# Mutating a minibinder against a PemK/MazF family toxin

The target was a type II toxin-antitoxin system PemK/MazF family toxin from Actinomycetes.

Target sequence: MSVPVYAGGIYYVVDDKLRLIPDEERQLHDTRRPVLVVTGSTANGDIRWPFVLACPISGSTSRKTRYDVQLAAGQGGVTKKCWIRVPAVQPLMKDVLGDRLGTLEERLLSQVQARLAQYLGMIDDNTG

Starting binder, 64 residues: SNLTKEQKLEILKREVLESESAYTARLYELARTGQWTGPSLKALGMAWFARHLEINRKHAELFA

Predicted starting complex, target first:
Amino acid sequence: MSVPVYAGGIYYVVDDKLRLIPDEERQLHDTRRPVLVVTGSTANGDIRWPFVLACPISGSTSRKTRYDVQLAAGQGGVTKKCWIRVPAVQPLMKDVLGDRLGTLEERLLSQVQARLAQYLGMIDDNTG
Amino acid sequence: SNLTKEQKLEILKREVLESESAYTARLYELARTGQWTGPSLKALGMAWFARHLEINRKHAELFA
């Protein structure tokens, strides 16, 4: 059964479906990892387009970049400090999204989308 | 073209998979060769985005 797909939604995905930052260790057991959906409602709701763009979330700071965004416990439903790993942005099939942990507030989602835009060359890295 | 809607979607999925494989290989090469820098990562992100837009254009053409 598919779940509703929301911009800023944080969803569990089975770990082996995800591309991770290099040298991040995978779980040794059947564990799910949270991801943040960064695509908007038009793409998320389009039945002819099977993908969202999502960024994995990790407690690891291995190879941390200026594009990574920190989450505190309680933000978007996460239970401890972790990082939205923007350089691991990837398309995911909508049907691999599992249970939703929560949704980021709009200000924080906008910050993540700005970091993504910087990474993708849509805006300059300077300022702010 | 005589492609069904399902065949067109499969072509799209294959293109996305190939793009992801290429991106992953490049990302891992930056790590392996010690090129994990802001400029190198941004260049990779920009290249991925350009290919992502191309795939979207091909998708639109397939359904035209």

All structures and effects on binding were computed with a model rather than measured.

1. The first design combined Y28F, K42Y and H59L. In the starting binder, Tyr28 lay against the target's Pro22, Lys42 formed a salt bridge with its Asp125, and His59 touched its Trp49. Per the model, the combination probably impaired recognition severely. No reliable pose emerged. Losing the salt bridge may have contributed, but the three effects could not be separated.

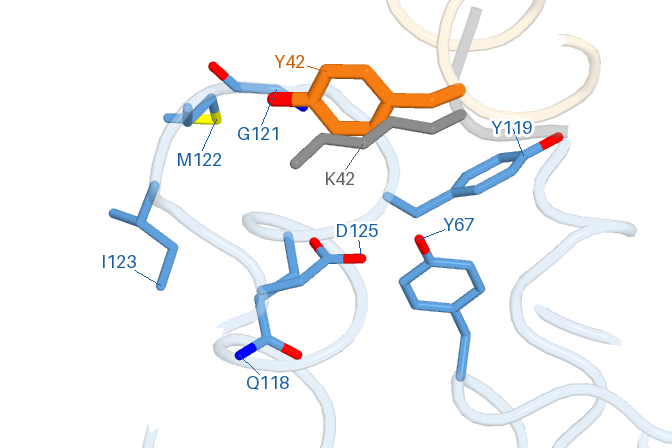
K42Y overlaid on the earlier pose near target Tyr119 and Asp125, with the old side chain gray, the new one orange and target residues blue. Dashes in these pictures mark polar contacts in a single prediction; only those that persist from model to model count as bonds in the text.

2. G38W and K42N altered the binder's second helix, where Gly38 grazed target Tyr67 and Lys42 paired with target Asp125. There was reason to expect much weaker binding than with the starting design. The binder could not be placed with confidence. Tryptophan may have crowded the interface, and neutral asparagine could not preserve an ion pair.

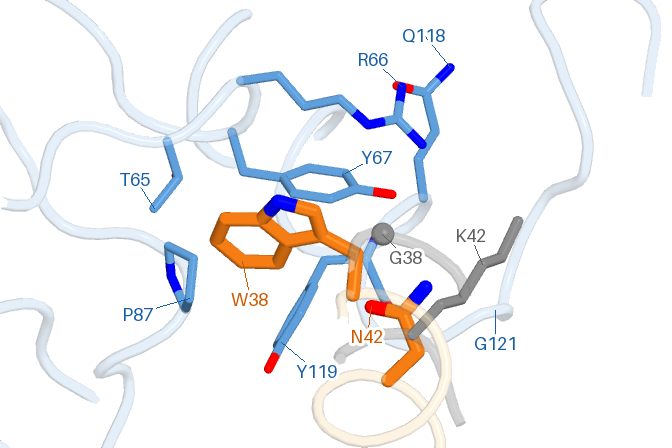
K42N and G38W near target Tyr67, Gln118 and Tyr119.

3. K13E reversed the charge of a first-helix lysine that rested on target Met93. For this variant, predicted binding was far weaker than that of the best design so far. Its contacts were too uncertain to explain the result, although glutamate's shorter, acidic side chain plausibly suited methionine less than lysine's long hydrocarbon stem did.

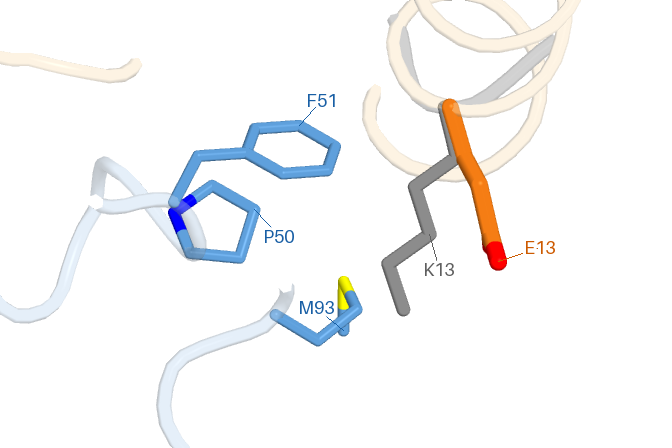
K13E overlaid on the earlier pose beside target Pro50, Phe51 and Met93.

4. The next design carried K13D, A31R and F63L. Binder Lys13 had touched target Met93, Ala31 had met target Pro22 and Arg63, and Phe63 had brushed target Arg48. According to the model, recognition probably suffered greatly, and no dependable pose resulted. Aspartate may have shared glutamate's drawback at position 13, while the new arginine risked repelling target Arg63.

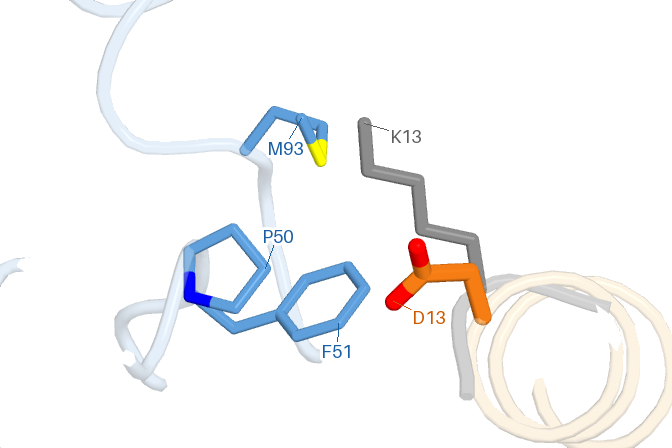
K13D overlaid on the earlier pose beside target Pro50, Phe51 and Met93.

5. L9F, K42R and F49L changed a leucine skimming target Arg48, the lysine paired with target Asp125, and a phenylalanine against target Leu120 and Met122. Binding was expected to be much weaker. Yet binder Phe9 reached target Pro50, Leu49 kept its predecessor's partners, and Arg42 retained the salt bridge while hydrogen bonding to the target backbone at Gln118 and Ile123. Elsewhere, binder Phe63 gained target Trp49, but binder Thr24 lost its hydrogen bond to target Arg19, and binder Leu12 and Ala31 lost some packing. These mixed changes did not clearly explain so large a decline.

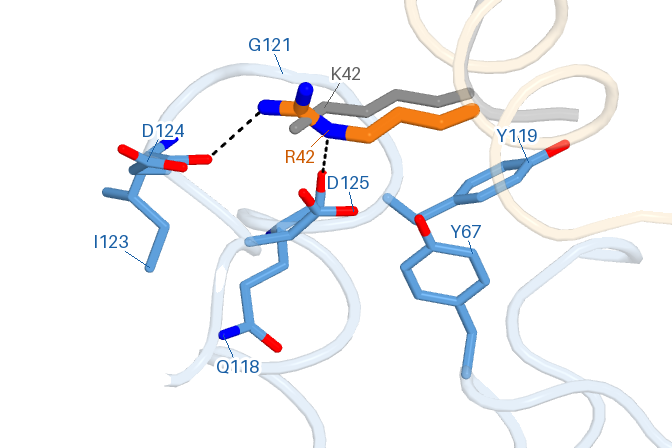
K42R near target Gln118, Ile123 and Asp125.

6. K42I and G45I put isoleucines in place of the lysine bridging to target Asp125 and a glycine lightly touching target Tyr119 and Leu120. Modelled binding fell far below that of the best design so far. No trustworthy pose was found. The missing charge or branched bulk at position 45 could have been responsible.

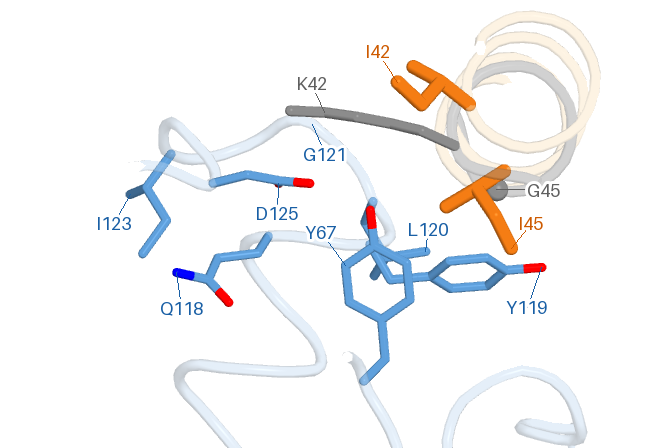
K42I and G45I overlaid on the earlier pose near target Tyr119, Leu120 and Asp125.

7. Y23Q replaced a first-helix tyrosine that leaned on target Arg19 and hydrogen bonded to the target's Tyr119 and Pro87 backbone. Per the model, this mutation probably damaged recognition badly. The binder's placement became uncertain. Glutamine can also form hydrogen bonds, but presumably lacked the reach and rigid surface of an aromatic ring.

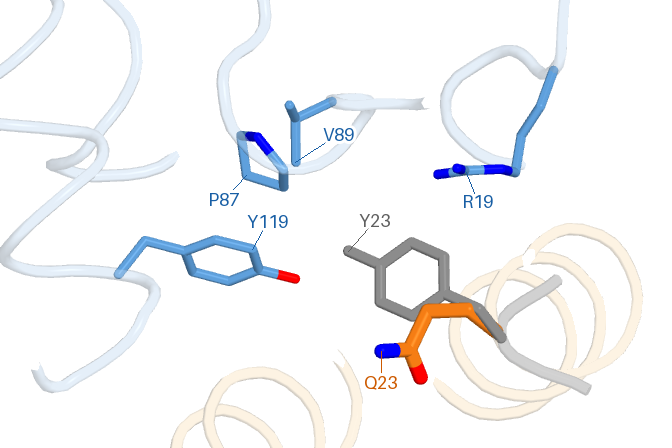
Y23Q overlaid on the earlier pose among target Arg19, Pro87, Val89 and Tyr119.

8. L9V, K13G and A31G trimmed side chains that had, respectively, grazed target Arg48, touched target Met93, and met target Pro22 and Arg63. There was reason to expect far weaker binding, so the starting design remained the best so far. No convincing complex was predicted. The glycines removed packing surface and may also have loosened the first helix, since glycine favors a flexible backbone.

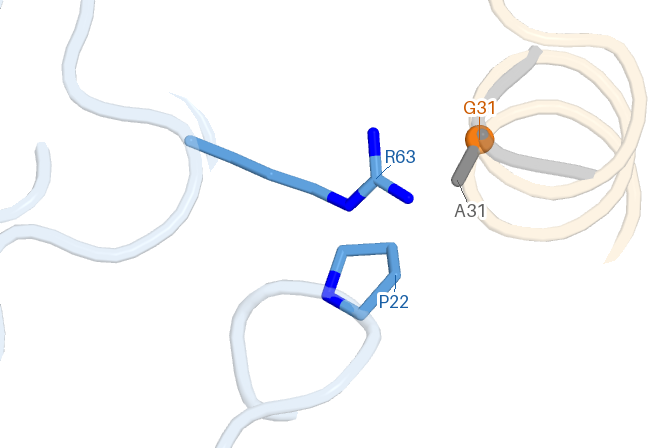
A31G overlaid on the earlier pose beside target Pro22 and Arg63.

9. L12F and Y23W enlarged two first-helix residues. Leu12 had contacted target Trp49, Pro50 and Phe51, while Tyr23 had engaged target Arg19, Pro87 and Tyr119. Predicted binding was stronger than that of the best design so far, and both mutations were carried forward. Binder Phe12 kept the same partners, and neighboring Lys13 gained target Pro50 and Phe51. Binder Trp23 gave up the hydrogen bonds and rested on target Ala88, while Leu41 reached target Thr65. Phenylalanine plausibly fitted the aromatic patch better, although neither mutation was tested alone.

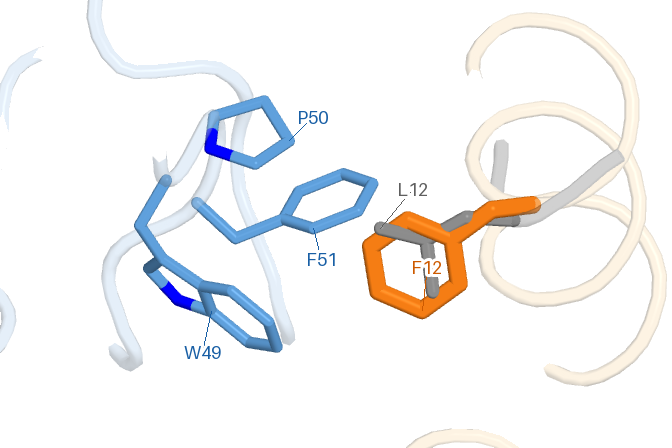
L12F beside target Trp49, Pro50 and Phe51.

10. F12V and A64D changed the phenylalanine on that patch and the terminal alanine, whose backbone hydrogen bonded to target Arg48. The model indicated that recognition was probably greatly impaired, and it gave no reliable pose. Valine may have been too short to cover the patch, though a cost from aspartate could not be excluded.

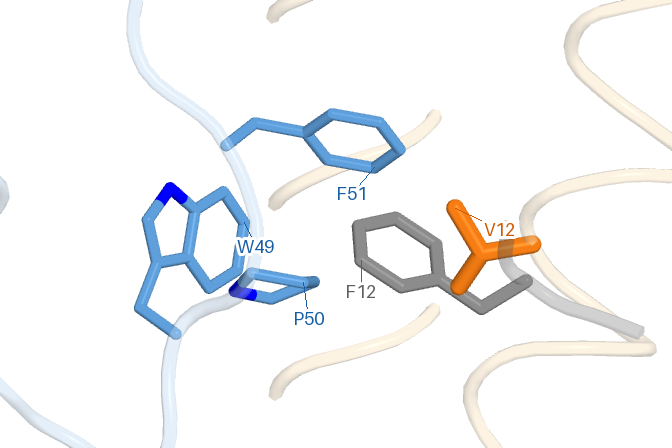
F12V overlaid on the earlier pose beside target Trp49, Pro50 and Phe51.

11. T24Y and L41Y placed a tyrosine in each helix. Thr24 had touched and hydrogen bonded to target Arg19, and Leu41 had rested on target Thr65. Much weaker binding was to be expected. The resulting pose was uncertain, so crowding by either large ring remained only a possible explanation.

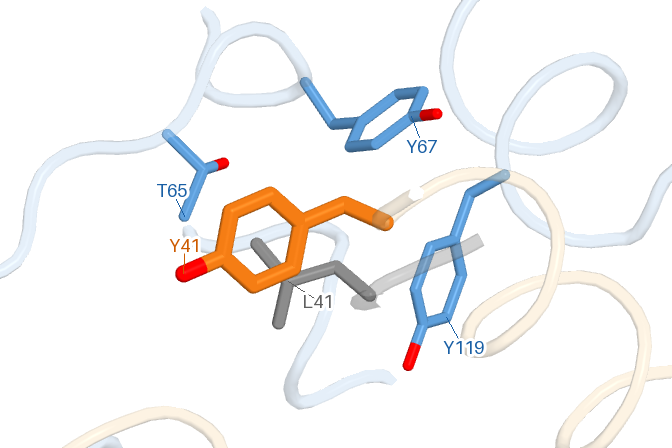
L41Y overlaid on the earlier pose near target Thr65, Tyr67 and Tyr119.

12. G45Y added a ring where the second helix made glancing contact with target Tyr119 and Leu120. This variant was predicted to bind far more weakly than the best design so far, and it had no well-defined pose. Together with the design containing G45I, it suggested that the helix passed too close to the target to accommodate bulk here.

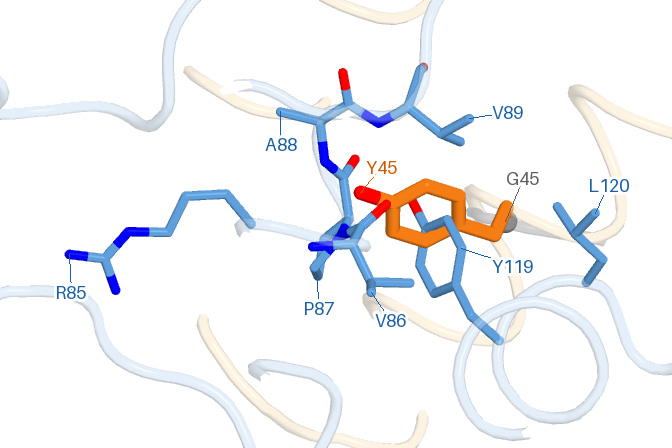
G45Y overlaid on the earlier pose near target Pro87, Val89, Tyr119 and Leu120.

13. L17M, Y28F and L41A were made together. Binder Leu17 had touched target Phe51, Leu41 had touched target Thr65, and Tyr28 had lain on target Pro22 while hydrogen bonding to the backbone of target Leu20. Per the model, recognition probably deteriorated sharply. New contacts could not be assigned, but removing the tyrosine hydroxyl or shortening Leu41 could each have mattered.

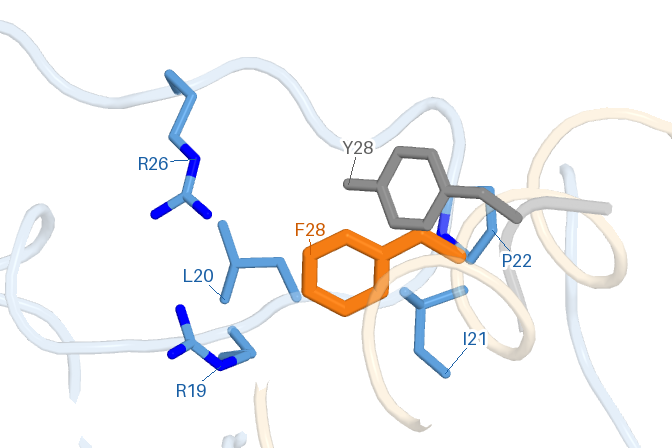
Y28F overlaid on the earlier pose near target Leu20, Pro22 and Arg26.

14. L9H put a more polar residue in place of a first-helix leucine that only brushed target Pro50. There was reason to expect much weaker binding. No dependable pose emerged, and so marginal a contact did not explain the loss. Leucine may instead have supported the binder's own fold.

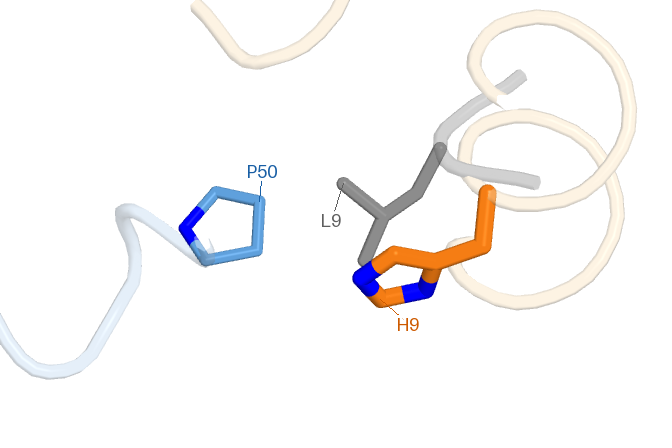
L9H overlaid on the earlier pose beside target Pro50.

15. S21D replaced a first-helix serine that hydrogen bonded to target Arg19. Expected binding was stronger than that of the best design so far, and the mutation was kept. Binder Asp21 formed a salt bridge with that arginine, while binder Thr24 lost its hydrogen bond to it. The complementary charges apparently outweighed this loss.

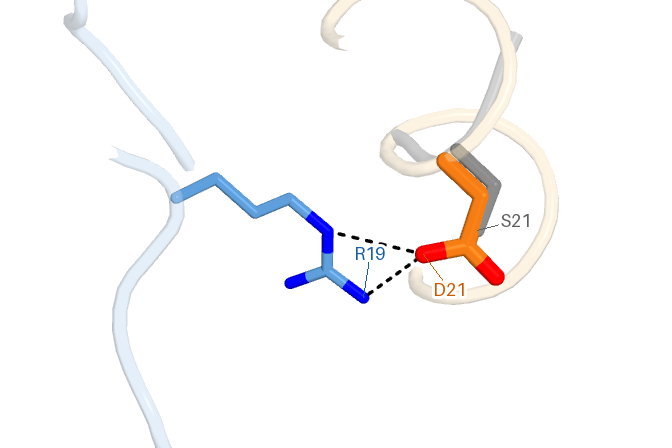
S21D beside target Arg19.

16. E20A, W23Y and Y28R all lay in the first helix. By this stage, Glu20 rested on target Arg19 and Pro91, Trp23 had no persistent partner, and Tyr28 touched target Pro22. According to the model, the combination probably enhanced recognition, and all three mutations were kept. Ala20 preserved the packing, and the restored Tyr23 again hydrogen bonded to the target's Tyr119 and Pro87 backbone. Binder Leu41 shifted from target Thr65 to Tyr119, while His52 lost contact with target Pro91. Arg28 still touched target Pro22, but sat near the like-charged target Arg26. The regained hydrogen bonds offered a plausible explanation, although no mutation's effect was isolated.

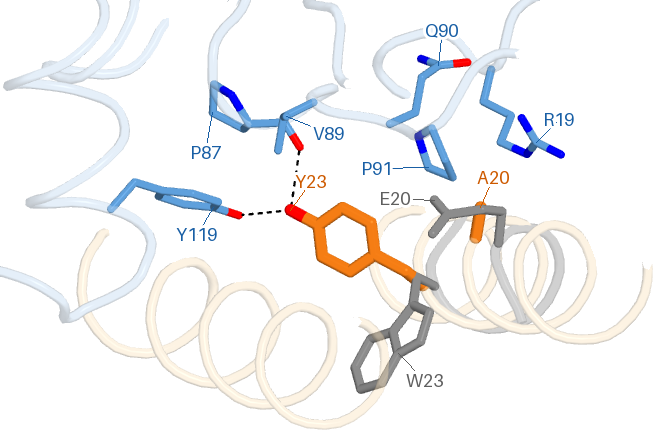
E20A and W23Y near target Arg19, Pro87, Pro91 and Tyr119.

17. F49M exchanged the second-helix ring lying against target Leu120 and Met122 for a flexible chain. There was reason to expect neither stronger nor weaker binding, and Phe49 was retained. Methionine touched the same residues, suggesting that this hydrophobic contact did not strictly require an aromatic ring.

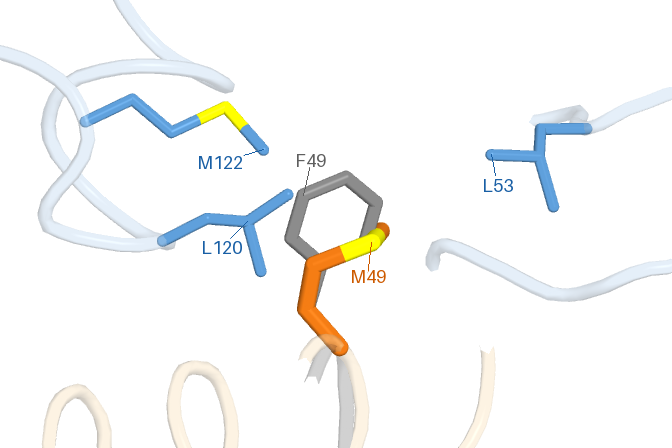
F49M near target Leu53, Leu120 and Met122.

Design 16 was the best overall, with a confidently modelled interface and much stronger predicted binding than the start. Its net mutations were L12F, E20A, S21D and Y28R.

Final sequence: SNLTKEQKLEIFKREVLESADAYTARLRELARTGQWTGPSLKALGMAWFARHLEINRKHAELFA

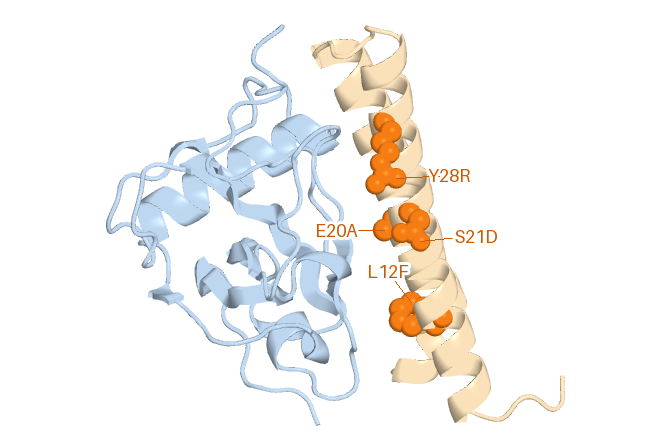
The final complex, with the target pale blue, the binder pale orange and side chains that differ from the start as orange spheres.

Along the binder's first helix, the predictions favored nonpolar cover for target Trp49, Pro50, Phe51 and Met93, supplied by Phe12, Val16, Leu17 and the stem of Lys13. They also favored an acid at position 21 facing target Arg19, and an aromatic residue at 23, where tyrosine could hydrogen bond to target Pro87 and Tyr119. Alanine sufficed at 20. Binder Leu27, Arg28, Ala31 and the loop residue Trp36 gathered around target Pro22.

Along the second helix, the favored designs kept Lys42 for target Asp125, glycine at 45, and large hydrophobic side chains at 48 and 49 against target Leu120, with phenylalanine or methionine serving at 49. Single mutations argued against histidine at 9, glutamate at 13, glutamine at 23 and tyrosine at 45. Replacing Lys42 or shrinking residue 12 also accompanied much weaker predicted binding, although those changes were tested only alongside others.